Side-chain changes in a nanobody against a gammaproteobacterial ester cyclase

The starting design is a nanobody modelled against an ester cyclase from Gammaproteobacteria, with CDR2 and CDR3 making most of the contacts.

Target: MTAERLIRAFYQDVITADDLSRVPELFSRSFVLHGPPGSPIVPARTEGIEAFSEVLGAFMETFDVDVCIDEIMEEGELASARLTVKVTQRKPFLGLDSIGKQAEYSATNFFRVGDGQIQEEWMTEDFPGMLMQLGCRLHGPDGKLVA

Starting nanobody: QVQLVESGGGLVQAGGSLRLSCAASGNIYTPLTSGWYRQTPGSQRELVATIALRTLVNAGNTNYVDSVKGRFTISGDNAKNTVYLQMSSLKPEDTAVYYCNLLDIDVEERDLYLYWGQGTQVTVSS

Numbering is sequential along each chain, not by an antibody scheme. In CDR2, Leu56 hydrogen-bonds to the backbone of target Pro40 and rests against target Ile41, Ala58, Phe59 and Phe93. CDR3 pairs backbone to backbone with target Arg137 and His139 and also covers target Leu96.

All structures here, and all judgments of whether a change helps binding, are computed rather than measured. Each mutant is built on and compared with the best design so far, called the baseline.

The first mutant, L56R with Y113P, seems in the prediction to hurt binding badly. No reliable pose emerges. Arginine brings charge to a hydrophobic patch, and proline removes the ring lying against target His139, so either could be responsible.

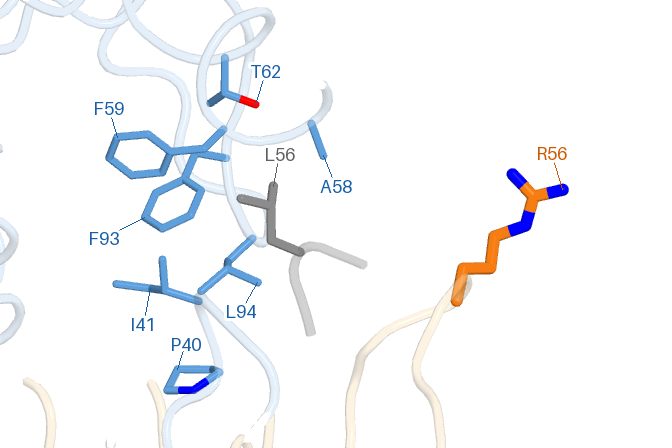
L56R laid onto the baseline's pose near target Ile41, Phe59 and Phe93, with the old side chain gray, the new one orange and target residues blue. Each close-up shows one of several predicted models, with close polar atoms joined by dashes; only those that persist from model to model count as bonds in the text.

Consider T33Y in CDR1, which is predicted to worsen binding. Threonine touches target Pro40, whereas tyrosine lies against Gly38, and binder Thr50 loses its packing there. The ring may be too bulky beside this loop.

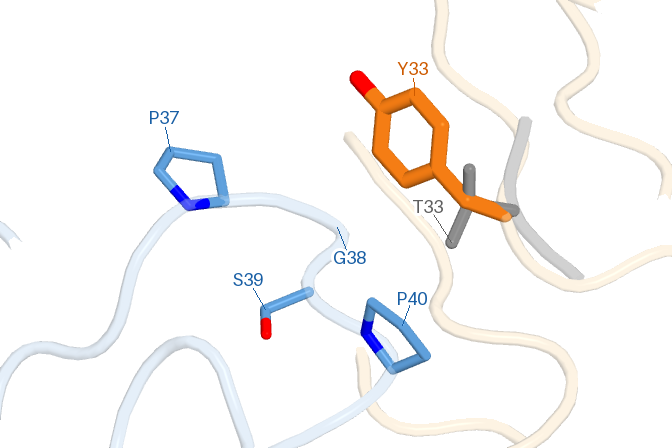
T33Y beside target Pro37 through Pro40.

Once L112I is made, the binder is expected to grip the target more tightly. Both side chains touch target Cys136 and Leu138 and keep the same backbone bonds. Isoleucine's branching may favor this extended conformation, though new contacts also appear elsewhere, at target Gly38 and Pro40. The change is carried forward.

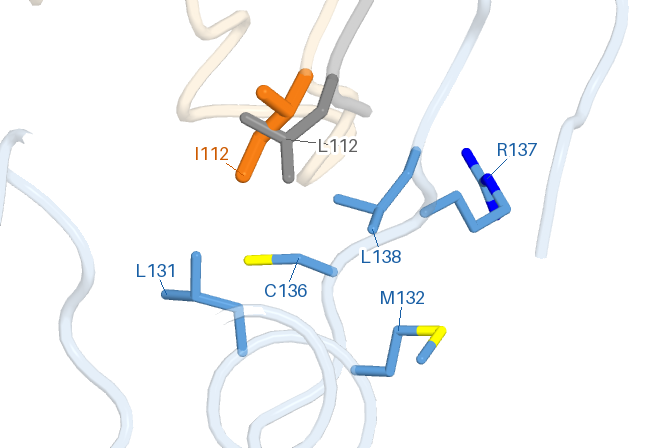
L112I near target Cys136, Arg137 and Leu138.

As a variant of this baseline, D111I is a weaker predicted binder. Aspartate forms a salt bridge with target Arg137 and a hydrogen bond with His139. Isoleucine still touches the histidine but can supply neither polar interaction.

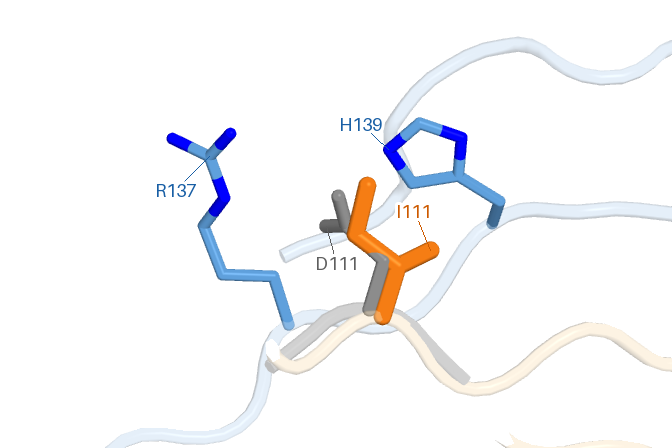
D111I with target Arg137 and His139.

R110E appears to reduce modelled binding sharply. Glutamate keeps arginine's contact with target Leu96 and its bonds to Ser98 and Arg137, but loses Gly135 and Cys136. Shorter reach, reversed charge or both may matter.

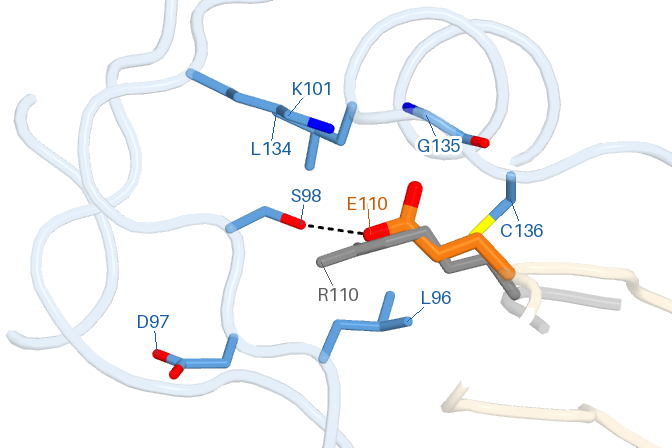
R110E among target Leu96, Ser98, Gly135 and Cys136.

Take L56M, which leaves predicted binding about the same. Methionine covers the same five target residues, Ile41, Ala58, Phe59, Thr62 and Phe93, although the backbone bond to Pro40 drops out. The patch apparently accepts another hydrophobic chain of similar size. Leucine stays.

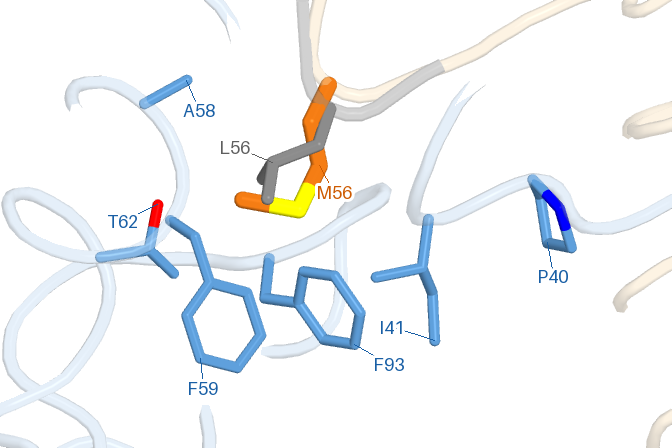
L56M against target Ile41, Ala58, Phe59, Thr62 and Phe93.

With R110L and D111G, the computed grip is far looser. The complex cannot be placed with confidence. The pair removes the side chains that bond to target Ser98, Arg137 and His139, and their separate costs are unknown.

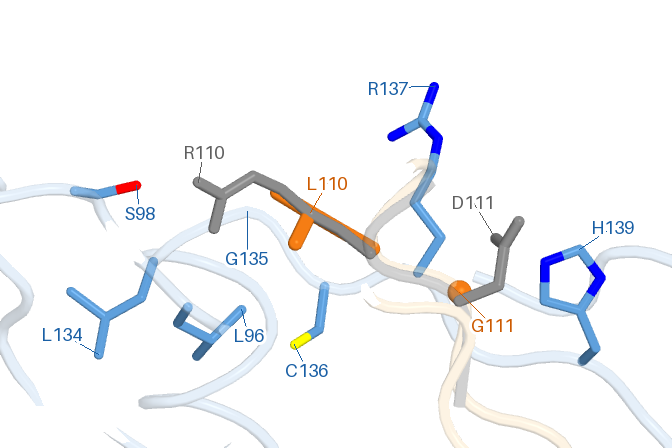
R110L and D111G near target Ser98, Arg137 and His139.

The mutant combining L103I and D111K is a much weaker predicted binder, again without a dependable pose. Lysine would put a positive charge beside target Arg137, a plausible cause, but the change to binder Leu103, which touches target Pro40, may contribute.

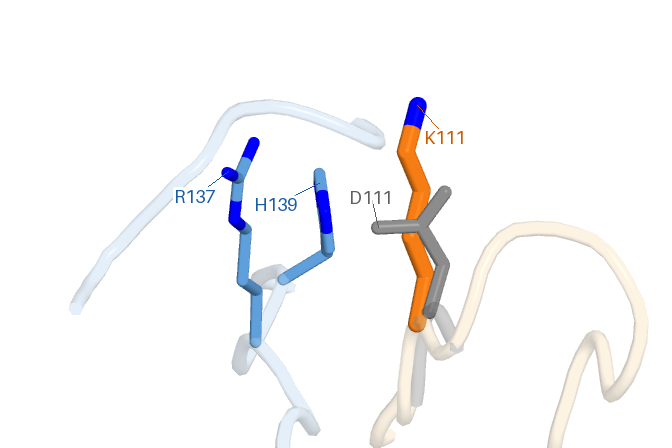
D111K with target Arg137 and His139.

D111L looks very damaging to computed binding. Leucine lies against target Arg137 and His139 without bonding to them, and binder Glu109 loses its hydrogen bond to Arg137. As with isoleucine, nonpolar contact seems a poor substitute for the carboxylate.

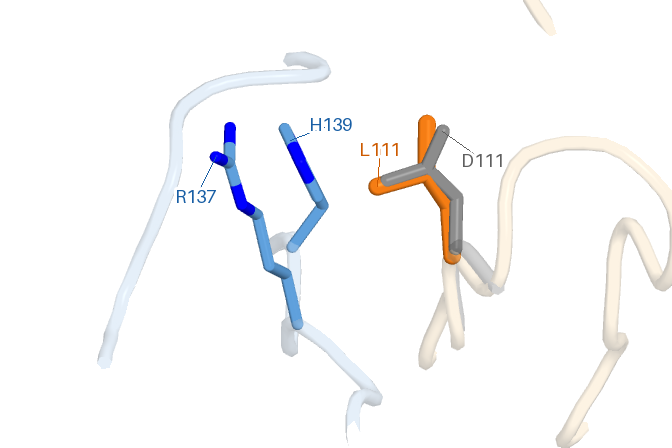
D111L beside target Arg137 and His139.

Consider V57Y in CDR2, which improves predicted binding. Valine touches only target Val55 in this baseline. Tyrosine instead lies along target Pro40, Ile41, Val42 and Pro43 and hydrogen-bonds to the Ser39 backbone. A broad ring with a polar tip seems well suited to this proline-rich loop, and the mutant becomes the baseline.

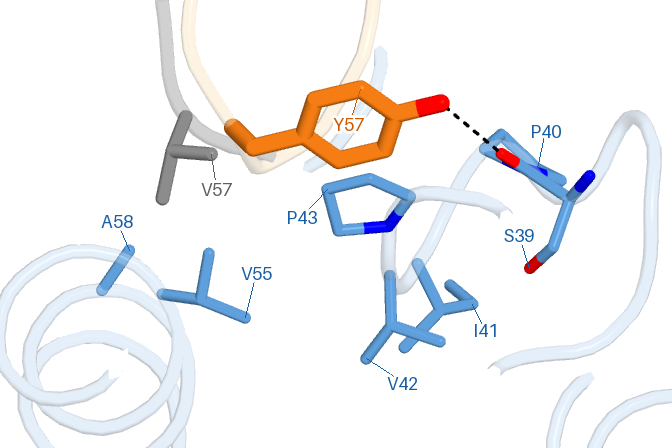
V57Y along target Ser39 through Pro43.

Once Y57K is made, the binder is expected to hold on much more loosely. Lysine gives up the tyrosine's contacts and only grazes target Ala58. Neighboring binder Leu56 also loses target Pro40 and Ile41, suggesting that the ring helps seat CDR2.

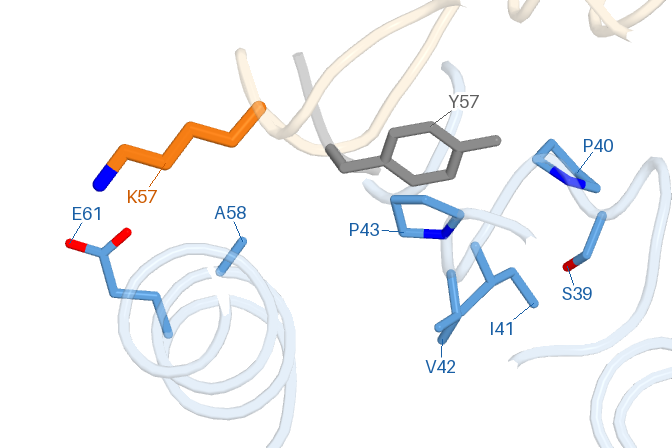
Y57K near target Ser39 through Pro43 and Ala58.

As a variant of the baseline, L32Y is a far weaker binder in the model. Tyrosine touches target Pro40 and Leu94 just as leucine does, but binder Thr55 and Leu56 lose their contacts with Pro40. The larger side chain probably displaces CDR2.

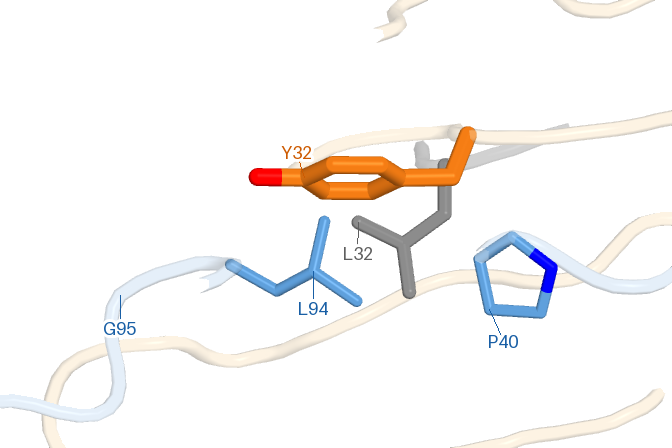
L32Y near target Pro40, Leu94 and Gly95.

Y113I seems to hurt predicted binding. Isoleucine still meets target His139, perhaps less well than a flat ring does. Binder Leu56 also loses target Phe59 and Thr62, a distant effect that the local contacts do not explain.

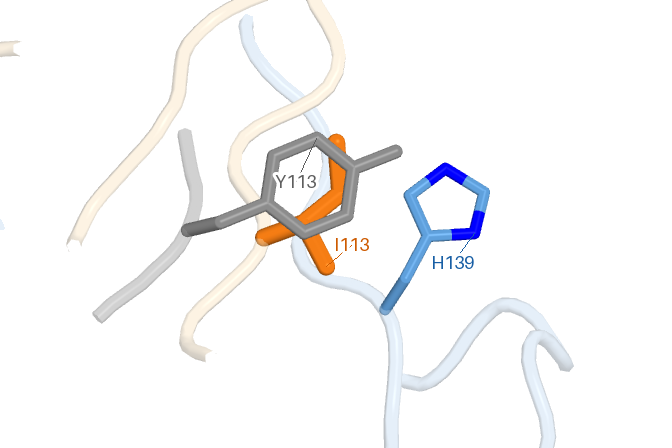
Y113I against target His139.

Next come Y29H and N58G, which together improve computed binding. Binder position 29 has no consistent target contact before or after, and glycine removes only a slight brush with target Glu54. The contacts explain little, and neither change can be credited alone. Both join the baseline.

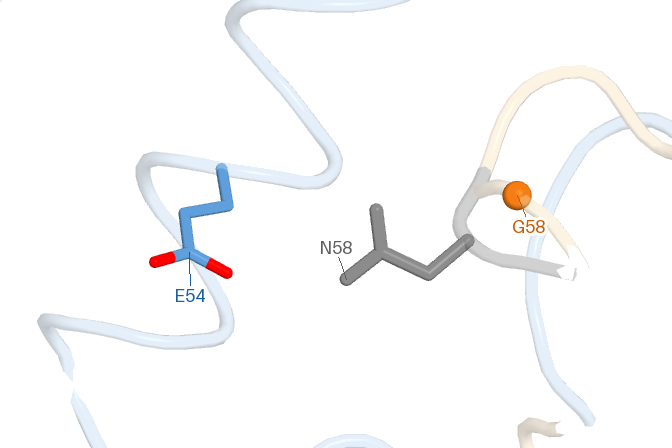
N58G near target Glu54.

With T55V and I105L in place, the predicted grip is much looser. Valine lacks threonine's hydroxyl and scarcely reaches target Pro40, while leucine keeps isoleucine's contact with Leu96. Binder Tyr57 loses its bond to target Ser39, so CDR2 may have shifted, though either change could be the cause.

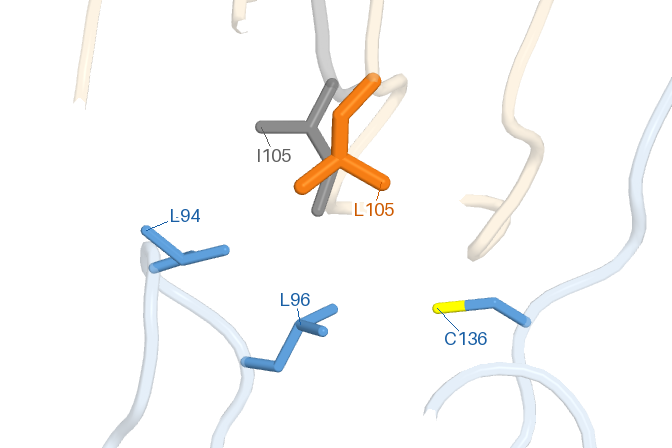
I105L near target Leu94, Leu96 and Cys136.

Y113F gives a binder predicted to be about as effective as the baseline. Phenylalanine stays against target His139 but loses Gly143. Set beside the isoleucine result, this suggests that the ring matters more than the hydroxyl. Tyrosine is retained.

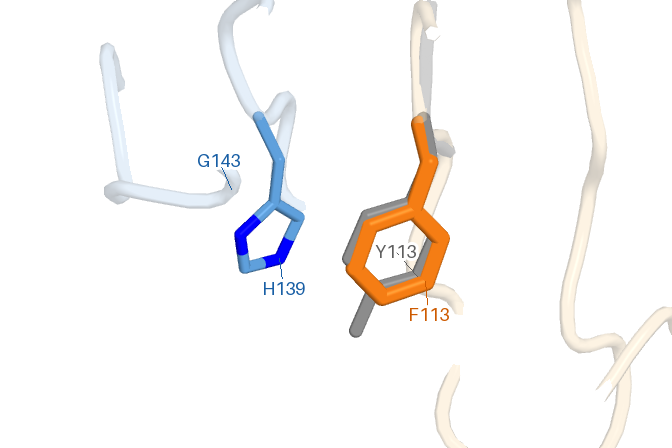
Y113F with target His139 and Gly143.

T55M with Y115F appears to weaken modelled binding greatly. Methionine extends beyond target Pro40 to Val42 and Pro43, while binder Tyr57 loses Ser39 and Pro40, so the two may compete for the loop. Phenylalanine drops a faint contact with target Pro141, and its share is unknown.

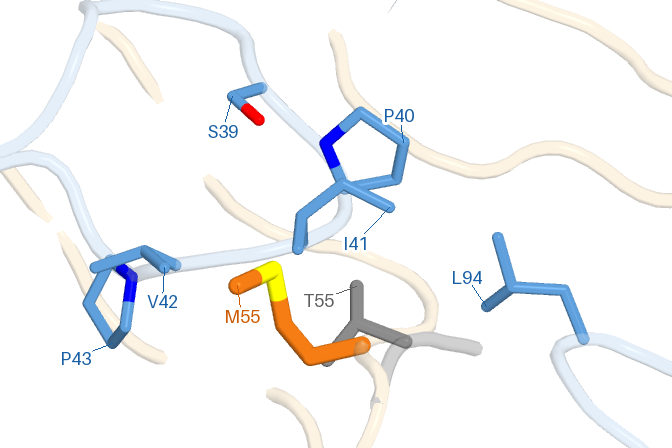
T55M along target Ser39 through Pro43.

Consider R110K with I112L, which greatly worsens predicted binding. Lysine keeps arginine's contacts but puts its charge near target Lys101. Leucine keeps isoleucine's contacts but undoes an earlier gain, and CDR1 loses contacts with target Gly38 and Pro40. The loss cannot be assigned to lysine alone.

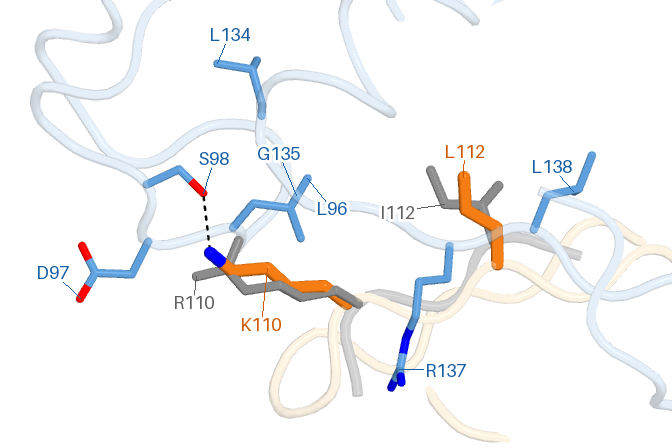
R110K and I112L near target Leu96, Ser98, Arg137 and Leu138.

The best design carries Y29H, V57Y, N58G and L112I. It is predicted to bind far better than the start, and its interface is modelled with confidence.

Final nanobody: QVQLVESGGGLVQAGGSLRLSCAASGNIHTPLTSGWYRQTPGSQRELVATIALRTLYGAGNTNYVDSVKGRFTISGDNAKNTVYLQMSSLKPEDTAVYYCNLLDIDVEERDIYLYWGQGTQVTVSS

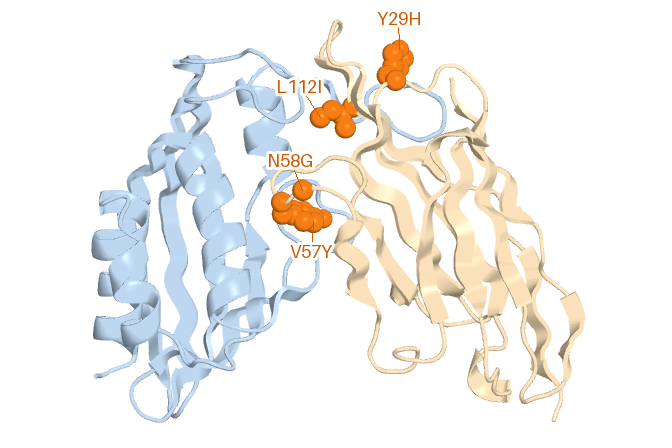
The whole final complex, with the target pale blue, the binder pale orange and side chains that differ from the start as orange spheres.

The predictions favor a binder that holds two parts of this target. Around the target's Pro40 loop, they favor tyrosine at binder position 57, lying along the loop and bonding to Ser39, and leucine or methionine at 56 for the patch around target Ile41, Phe59 and Phe93. Binder Leu32 and Thr33 both do better than tyrosine replacements, and lysine at 57 is best avoided. Thr55 is worth keeping, although it is only ever changed alongside another residue.

Along target Arg137 to His139, the predictions favor CDR3 backbone pairing, with arginine at binder position 110, aspartate at 111 for the salt bridge and hydrogen bond, isoleucine rather than leucine at 112, and an aromatic ring at 113. They disfavor glutamate at 110, hydrophobic replacements at 111, and added bulk that appears to push CDR2 off its loop.